The target was gamma-glutamylcyclotransferase from Carboxylicivirga.

Target sequence: MSPNNGHYLFVYGTLLNNSDHPMATYLNQQAKFITSGFLVGKLYKVDDYPGAIVTQQIDERVYGQIYSLLSEEQVLNELDKYEETGVDFSEPCEYIREVVEVFDDFGMVFNCWVYLYNWPVDDLVHIPSGNYRAYLTQTS

Starting minibinder sequence: NEEEEFEEMLDFVQYSAVYVRLNGSEEEKERQDEFRDELYEEIEETGDFKDALKKYQEKLIELLNQ

The two are predicted to dock like this:
Amino acid sequence: MSPNNGHYLFVYGTLLNNSDHPMATYLNQQAKFITSGFLVGKLYKVDDYPGAIVTQQIDERVYGQIYSLLSEEQVLNELDKYEETGVDFSEPCEYIREVVEVFDDFGMVFNCWVYLYNWPVDDLVHIPSGNYRAYLTQTS
Amino acid sequence: NEEEEFEEMLDFVQYSAVYVRLNGSEEEKERQDEFRDELYEEIEETGDFKDALKKYQEKLIELLNQ
Repeated sequence: MSPNNGHYLFVYGTLLNNSDHPMATYLNQQAKFITSGFLVGKLYKVDDYPGAIVTQQIDERVYGQIYSLLSEEQVLNELDKYEETGVDFSEPCEYIREVVEVFDDFGMVFNCWVYLYNWPVDDLVHIPSGNYRAYLTQTS
Repeated sequence: NEEEEFEEMLDFVQYSAVYVRLNGSEEEKERQDEFRDELYEEIEETGDFKDALKKYQEKLIELLNQ
């Protein structure tokens, strides 16, 4: 297991596995699934895709999947384009990429890159479960 | 009953570990990182995942009670 040097990625939305989306397929080819996990935060519905923010409230969780990236720079460059964030995109970007502490089932910490929602959430629908896959199953 | 006890241990370990990351000092976080490494070493050496996790739980309790 690599030390905490930023080789991990946490996904909680449209990039979750078993999605037909091309970027989910790309991720499955360019990264290795490690385990399920969560970050301390809140999940919101943003049109047809989710957005998460980080919080400091221990009972707030956003669930997702932790990947080890085969080529960090290459994969993150492609994901940045997909998320429309980074130096080539107008600020304020809807999503920003940050390193966040993510926990596995045993509370072990992974320092993961995460695409966090960067616009106001006051008017968005809160997903209390923090689980986007479960939310889609219930609302579809 | 064993399944219920294991689930309660996991819930405690998750909660406690998250609590240390949110509220702990840098020293407490460093100790948690050491406990994580010890957990994985013990699992690799013994193959007894449940026993290793119980020891990890006990160390987290001590950390939270200092």

All structures and binding changes described here were predicted by computation, and none was observed experimentally.

Variant 1 combined R21K, L22M and L39D. In the binder's first helix, Arg21 formed a salt bridge with target Glu101 and lay against Phe103 and Val109, while Leu22 touched target Gln56 and Ile58. Leu39, in the second helix, grazed target Met108. The predicted effect was negative. Lys21 and Met22 kept the packing, and binder Ile43 and Tyr56 reached target Phe106, but the salt bridge and the contact at 39 disappeared. Lysine's shorter reach may have contributed.

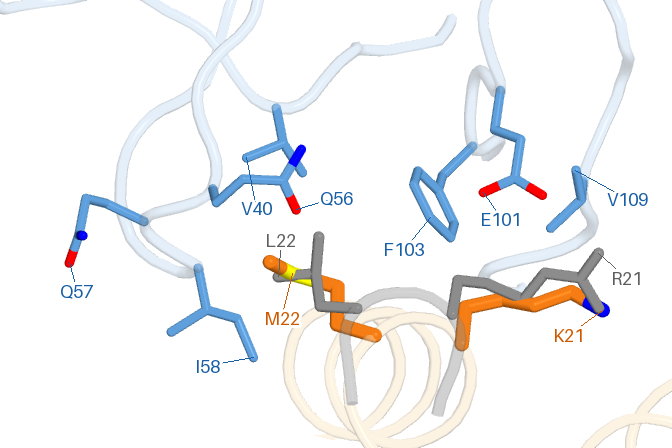
R21K and L22M near target Glu101, Phe103, Gln56 and Ile58, with old side chains gray, new ones orange and target residues blue. Here and below, any dashes link polar atoms that lie close in one sampled model; the text goes by what most predictions agree on, which may be fewer bonds.

Variant 2 carried L10W, Q14F and R36L. Binder Leu10 rested on target Phe106, and Arg36 on target Met108. Binder Gln14 touched target Phe38 and Asp105 and hydrogen-bonded to Arg61 and the Asp105 backbone. The predicted effect was strongly negative. No reliable binding arrangement emerged, perhaps because the aromatic rings crowded the first helix off the target.

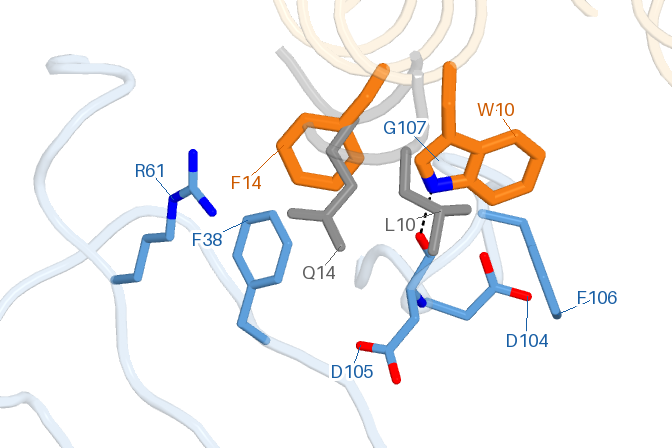
Q14F and L10W beside target Phe38, Arg61, Asp105 and Phe106.

Variant 3 paired Y19L and L53M. Binder Tyr19 lay against target Ile58, and Leu53, in the third helix, against target Phe106. The predicted effect was neutral. Both replacements kept their partners, although binder Val13 lost Phe106, suggesting that other nonpolar side chains could serve here.

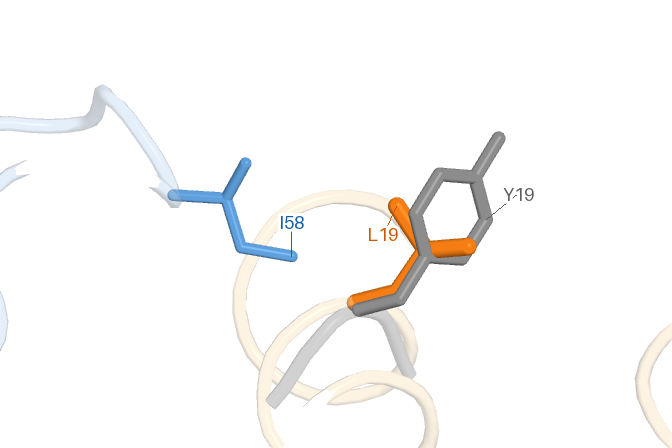
Y19L next to target Ile58.

Variant 4 introduced Y15F and Y40R, where the binder's tyrosines touched target Ile58 and Met108, respectively. Predicted binding was essentially unchanged. Both contacts persisted, so neither hydroxyl seemed necessary in this template.

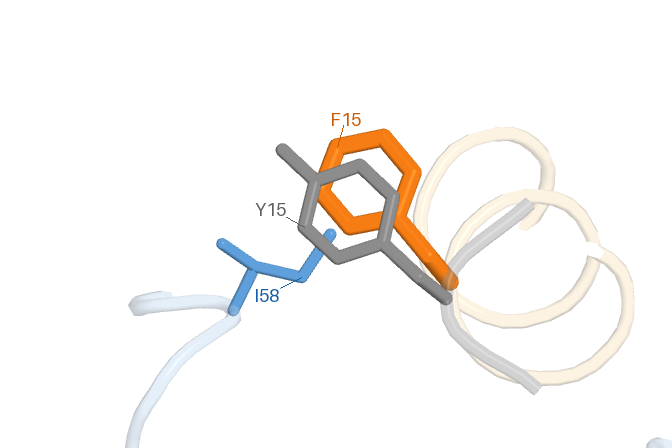
Y15F next to target Ile58.

Variant 5 combined F6Y, R36E and F49Y. Binder Phe6 had no stable target contact, Arg36 touched target Met108, and Phe49 touched target Phe106. The predicted effect was positive, and this became the template. Glu36 kept Met108 and hydrogen-bonded to the target's Val109 backbone, while Tyr49 kept Phe106 and Tyr6 brushed it. Binder Tyr40 gained target Met1, and Val13 lost Phe106. A carboxylate accepting a bond from the strand's backbone could have helped, but this comparison did not separate the edits.

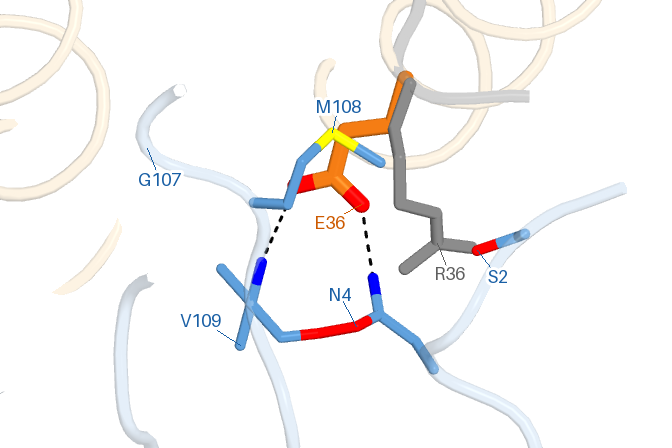
R36E beside target Gly107, Met108 and Val109.

Variant 6 carried Y19F, E36T and L39G. Binder Tyr19 touched target Ile58, Glu36 held Met108 and the Val109 backbone, and Leu39 skimmed Met108. There was little predicted effect. Phe19 kept Ile58, and Thr36 touched target Pro3 and Met108 without the hydrogen bond. New contacts may have compensated: binder Ala17 reached Phe103, Tyr40 exchanged Met1 for Phe110, and Tyr56 bonded to the Gly107 backbone.

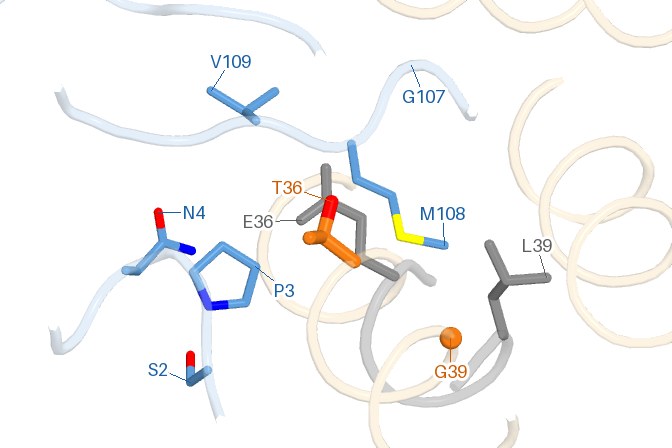
E36T and L39G near target Pro3, Met108 and Val109.

Variant 7 made the single edit Q14V, replacing the binder glutamine that touched target Asp105 and hydrogen-bonded to its backbone and to Arg61. The predicted effect was positive, making this the new template. Val14 lay against target Phe38 and Phe106, while binder Leu22 gained Val40 and Tyr56 gained Met108. A compact nonpolar group apparently suited these aromatic neighbors well enough to outweigh the lost hydrogen bonds.

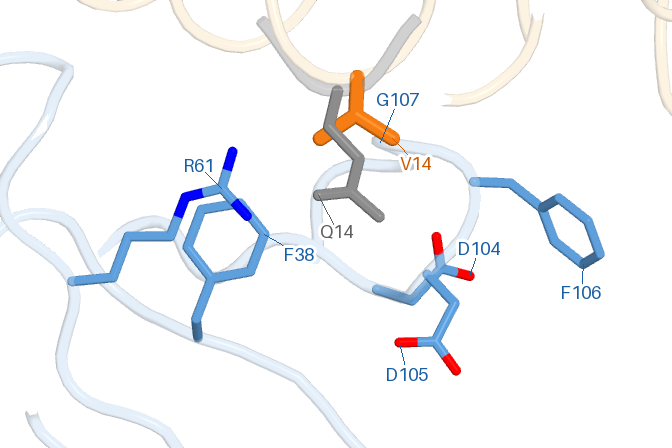
Q14V among target Phe38, Arg61, Asp105 and Phe106.

Variant 8 tested D11K at a first-helix position with no lasting target contact. The charge reversal was predicted to be neutral. Lys11 likewise found no partner, probably explaining the indifference.

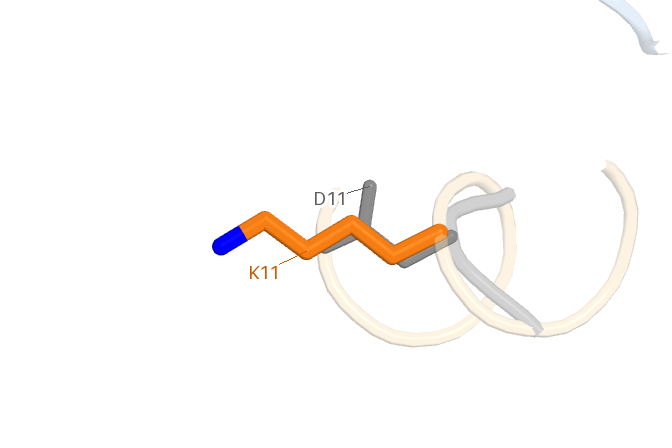
D11K, with no target residue close enough to be drawn.

Variant 9 tested E28K in the second helix, where Glu28 did not engage the target. No appreciable effect was predicted. Lys28 also stayed clear, presumably too distant for its charge to matter.

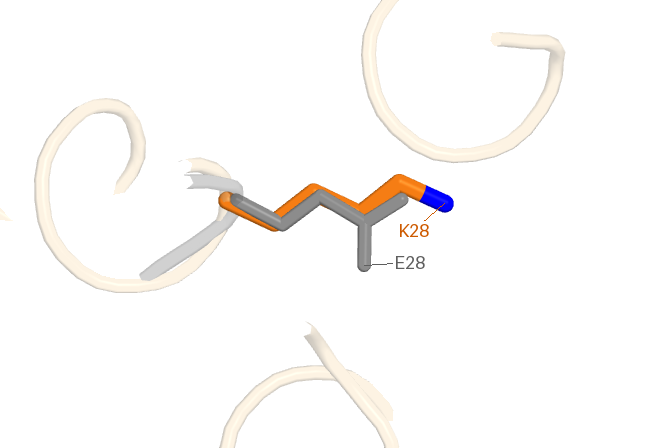
E28K, with no target residue within drawing range.

Variant 10 applied E36R alone, replacing the binder glutamate that touched target Met108 and bonded to the Val109 backbone. Here the predicted effect was negative. Arg36 kept Met108, and binder Arg21 added packing against Glu101, but the backbone bond vanished. Arginine's side chain cannot accept a hydrogen bond as glutamate's does, which may have mattered in this template.

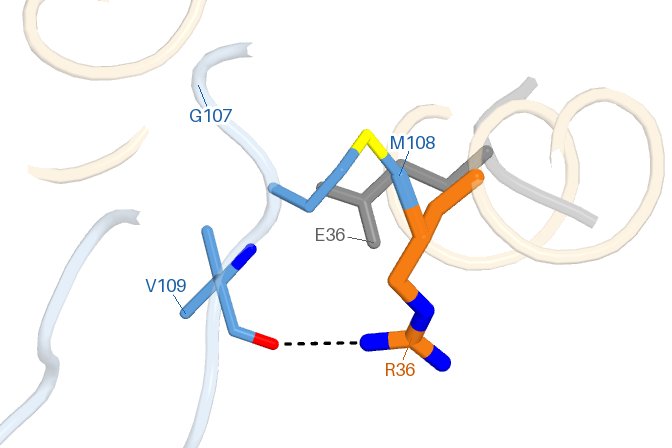
E36R beside target Gly107, Met108 and Val109.

Variant 11 paired Y19F and R21Q. Binder Tyr19 contacted target Ile58, while Arg21 paired with target Glu101 and lay across Phe103 and Val109. The pair had a negative predicted effect. The packing survived, but uncharged Gln21 could not form the salt bridge. That loss was the likelier cause, since Y19F had appeared in a neutral variant.

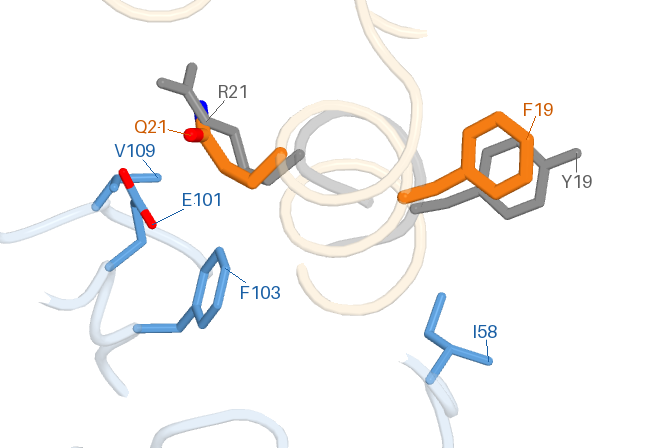
R21Q and Y19F near target Glu101, Phe103, Val109 and Ile58.

Variant 12 introduced V14F, where the binder's valine touched target Phe38 and Phe106. A large negative effect was predicted. The complex could no longer be modelled with confidence, as in variant 2, which also had Phe14. The site probably had room for valine or flexible glutamine but not a rigid ring.

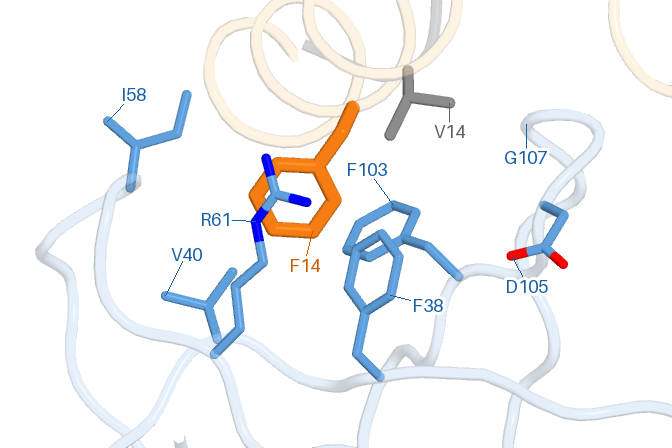
V14F among target Phe38, Arg61, Phe103 and Asp105.

Variant 13 combined A17S and E36R. Binder Ala17 sat against target Gly107, and Glu36 engaged Met108 and the Val109 backbone. The predicted effect was negative. Ser17 kept Gly107, while Arg36 touched only Met108. Because E36R alone had been unfavorable, serine's own contribution remained unclear.

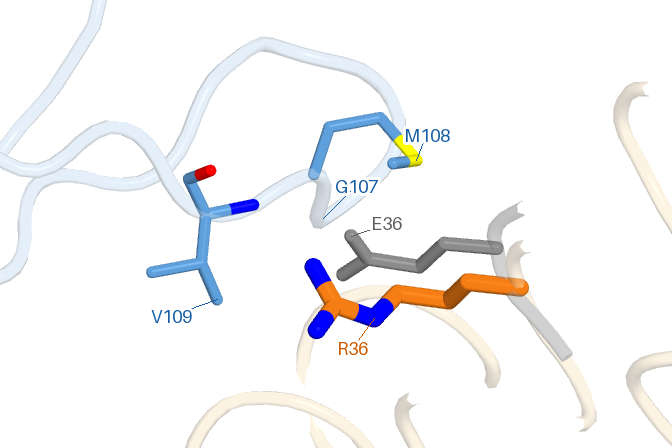
E36R near target Gly107, Met108 and Val109.

Variant 14 carried R21Y, N23R and E36R. Binder Arg21 engaged target Glu101, Phe103 and Val109, Asn23 had no regular partner, and Glu36 held Met108 and the Val109 backbone. The effect on predicted binding was strongly negative. Tyr21 touched Glu101 and Phe103 without a salt bridge, Arg36 shifted onto Val109 without a hydrogen bond, and binder Tyr56 left Met108. Arg23 bonded to the target's Gln56 backbone, apparently too little to offset the combined losses.

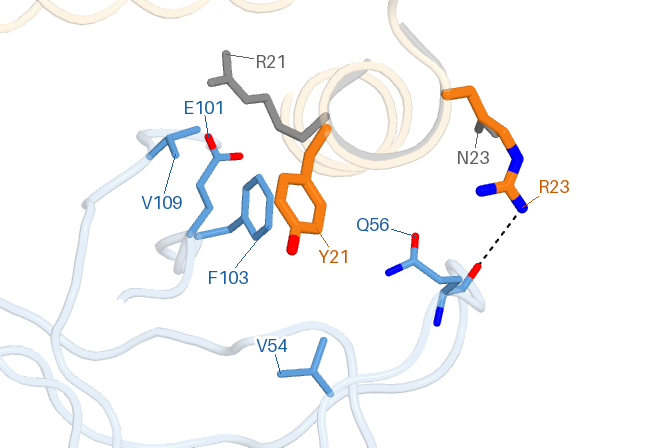
R21Y and N23R near target Gln56, Glu101, Phe103 and Val109.

Variant 15 paired Y6D and Y19N. Binder Tyr6 lightly touched target Phe106, and Tyr19 rested on target Ile58. The predicted effect proved negative. Asp6 lost its contact, while Asn19 still reached Ile58. A small polar amide may have covered isoleucine less well than tyrosine, phenylalanine or leucine, although either edit could have been responsible.

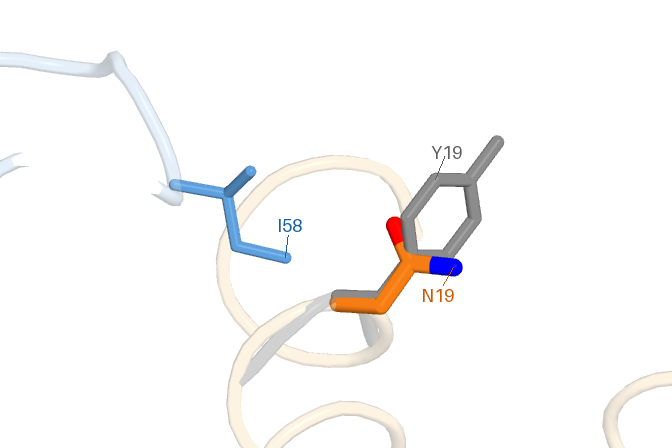
Y19N next to target Ile58.

Variant 16 combined E36R and L60I. Binder Glu36 touched target Met108 and bonded to the Val109 backbone, whereas Leu60, in the third helix, had no consistent target contact. The predicted effect was strongly positive, and the variant became the template. Arg36 kept Met108 and hydrogen-bonded to the target's Gly107 backbone, and binder Tyr40 bonded to the Phe106 backbone. Binder Val14 gained Asp105 and Ala17 gained Phe103, while Leu39 and Tyr56 left Met108 and Leu53 left Phe106. Since E36R alone had been unfavorable, the gain appeared to require L60I, which was never tested by itself. Ile60 made no steady contact either, but may have repacked the helices so that Arg36 and Tyr40 could reach the target's backbone.

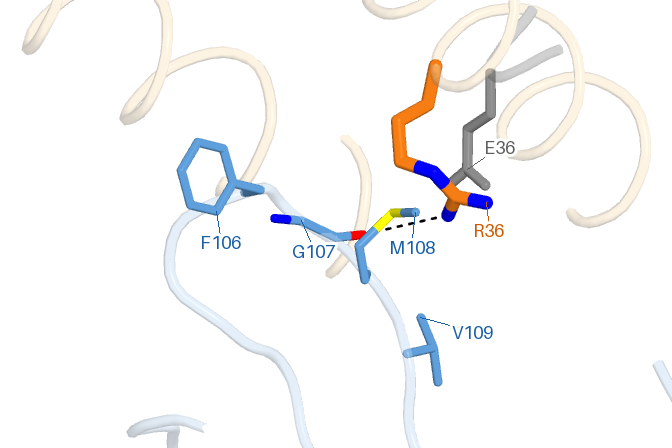
E36R near target Phe106, Gly107, Met108 and Val109, with the old binder superimposed on the new pose.

Variant 16 was the best design overall, with a confidently modelled interface and much better predicted binding than the start. It retained F6Y, Q14V, F49Y and L60I, with position 36 restored to arginine.

Final sequence: NEEEEYEEMLDFVVYSAVYVRLNGSEEEKERQDEFRDELYEEIEETGDYKDALKKYQEKIIELLNQ

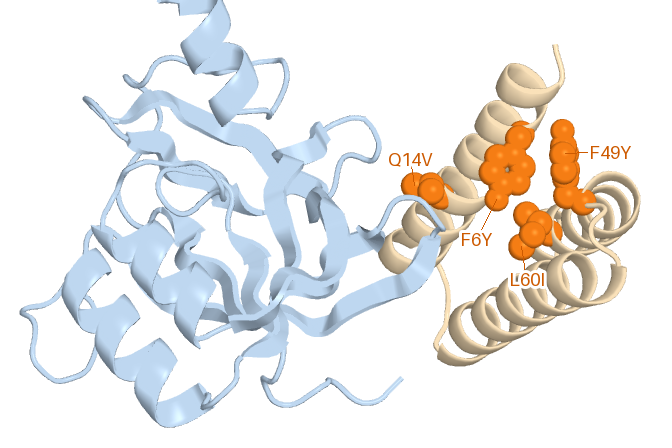
The final complex, with the target pale blue, the binder pale orange and side chains differing from the start as orange spheres.

Overall, the predictions favored a largely nonpolar first helix laid across the target's strands and loops. Binder Leu10 covered target Phe106, compact Val14 fitted against Phe38, Asp105 and Phe106, and small Ala17 sat by Phe103 and Gly107. Val18 bridged target Phe38, Ile58 and Phe103, and Leu22 met Val40, Gln56 and Ile58. Positions 15 and 19 suited aromatic side chains against Ile58, with leucine also tolerated at 19. Arginine was favored at 21 for pairing with target Glu101. On the second helix, the best model had Arg36 and Tyr40 bonding to the target's Gly107 and Phe106 backbone, although arginine outperformed glutamate at 36 only alongside Ile60. The predictions argued against phenylalanine at 14 and, less directly, against replacing Arg21 or putting small polar residues at both 6 and 19, while charge reversals at 11 and 28 offered no benefit.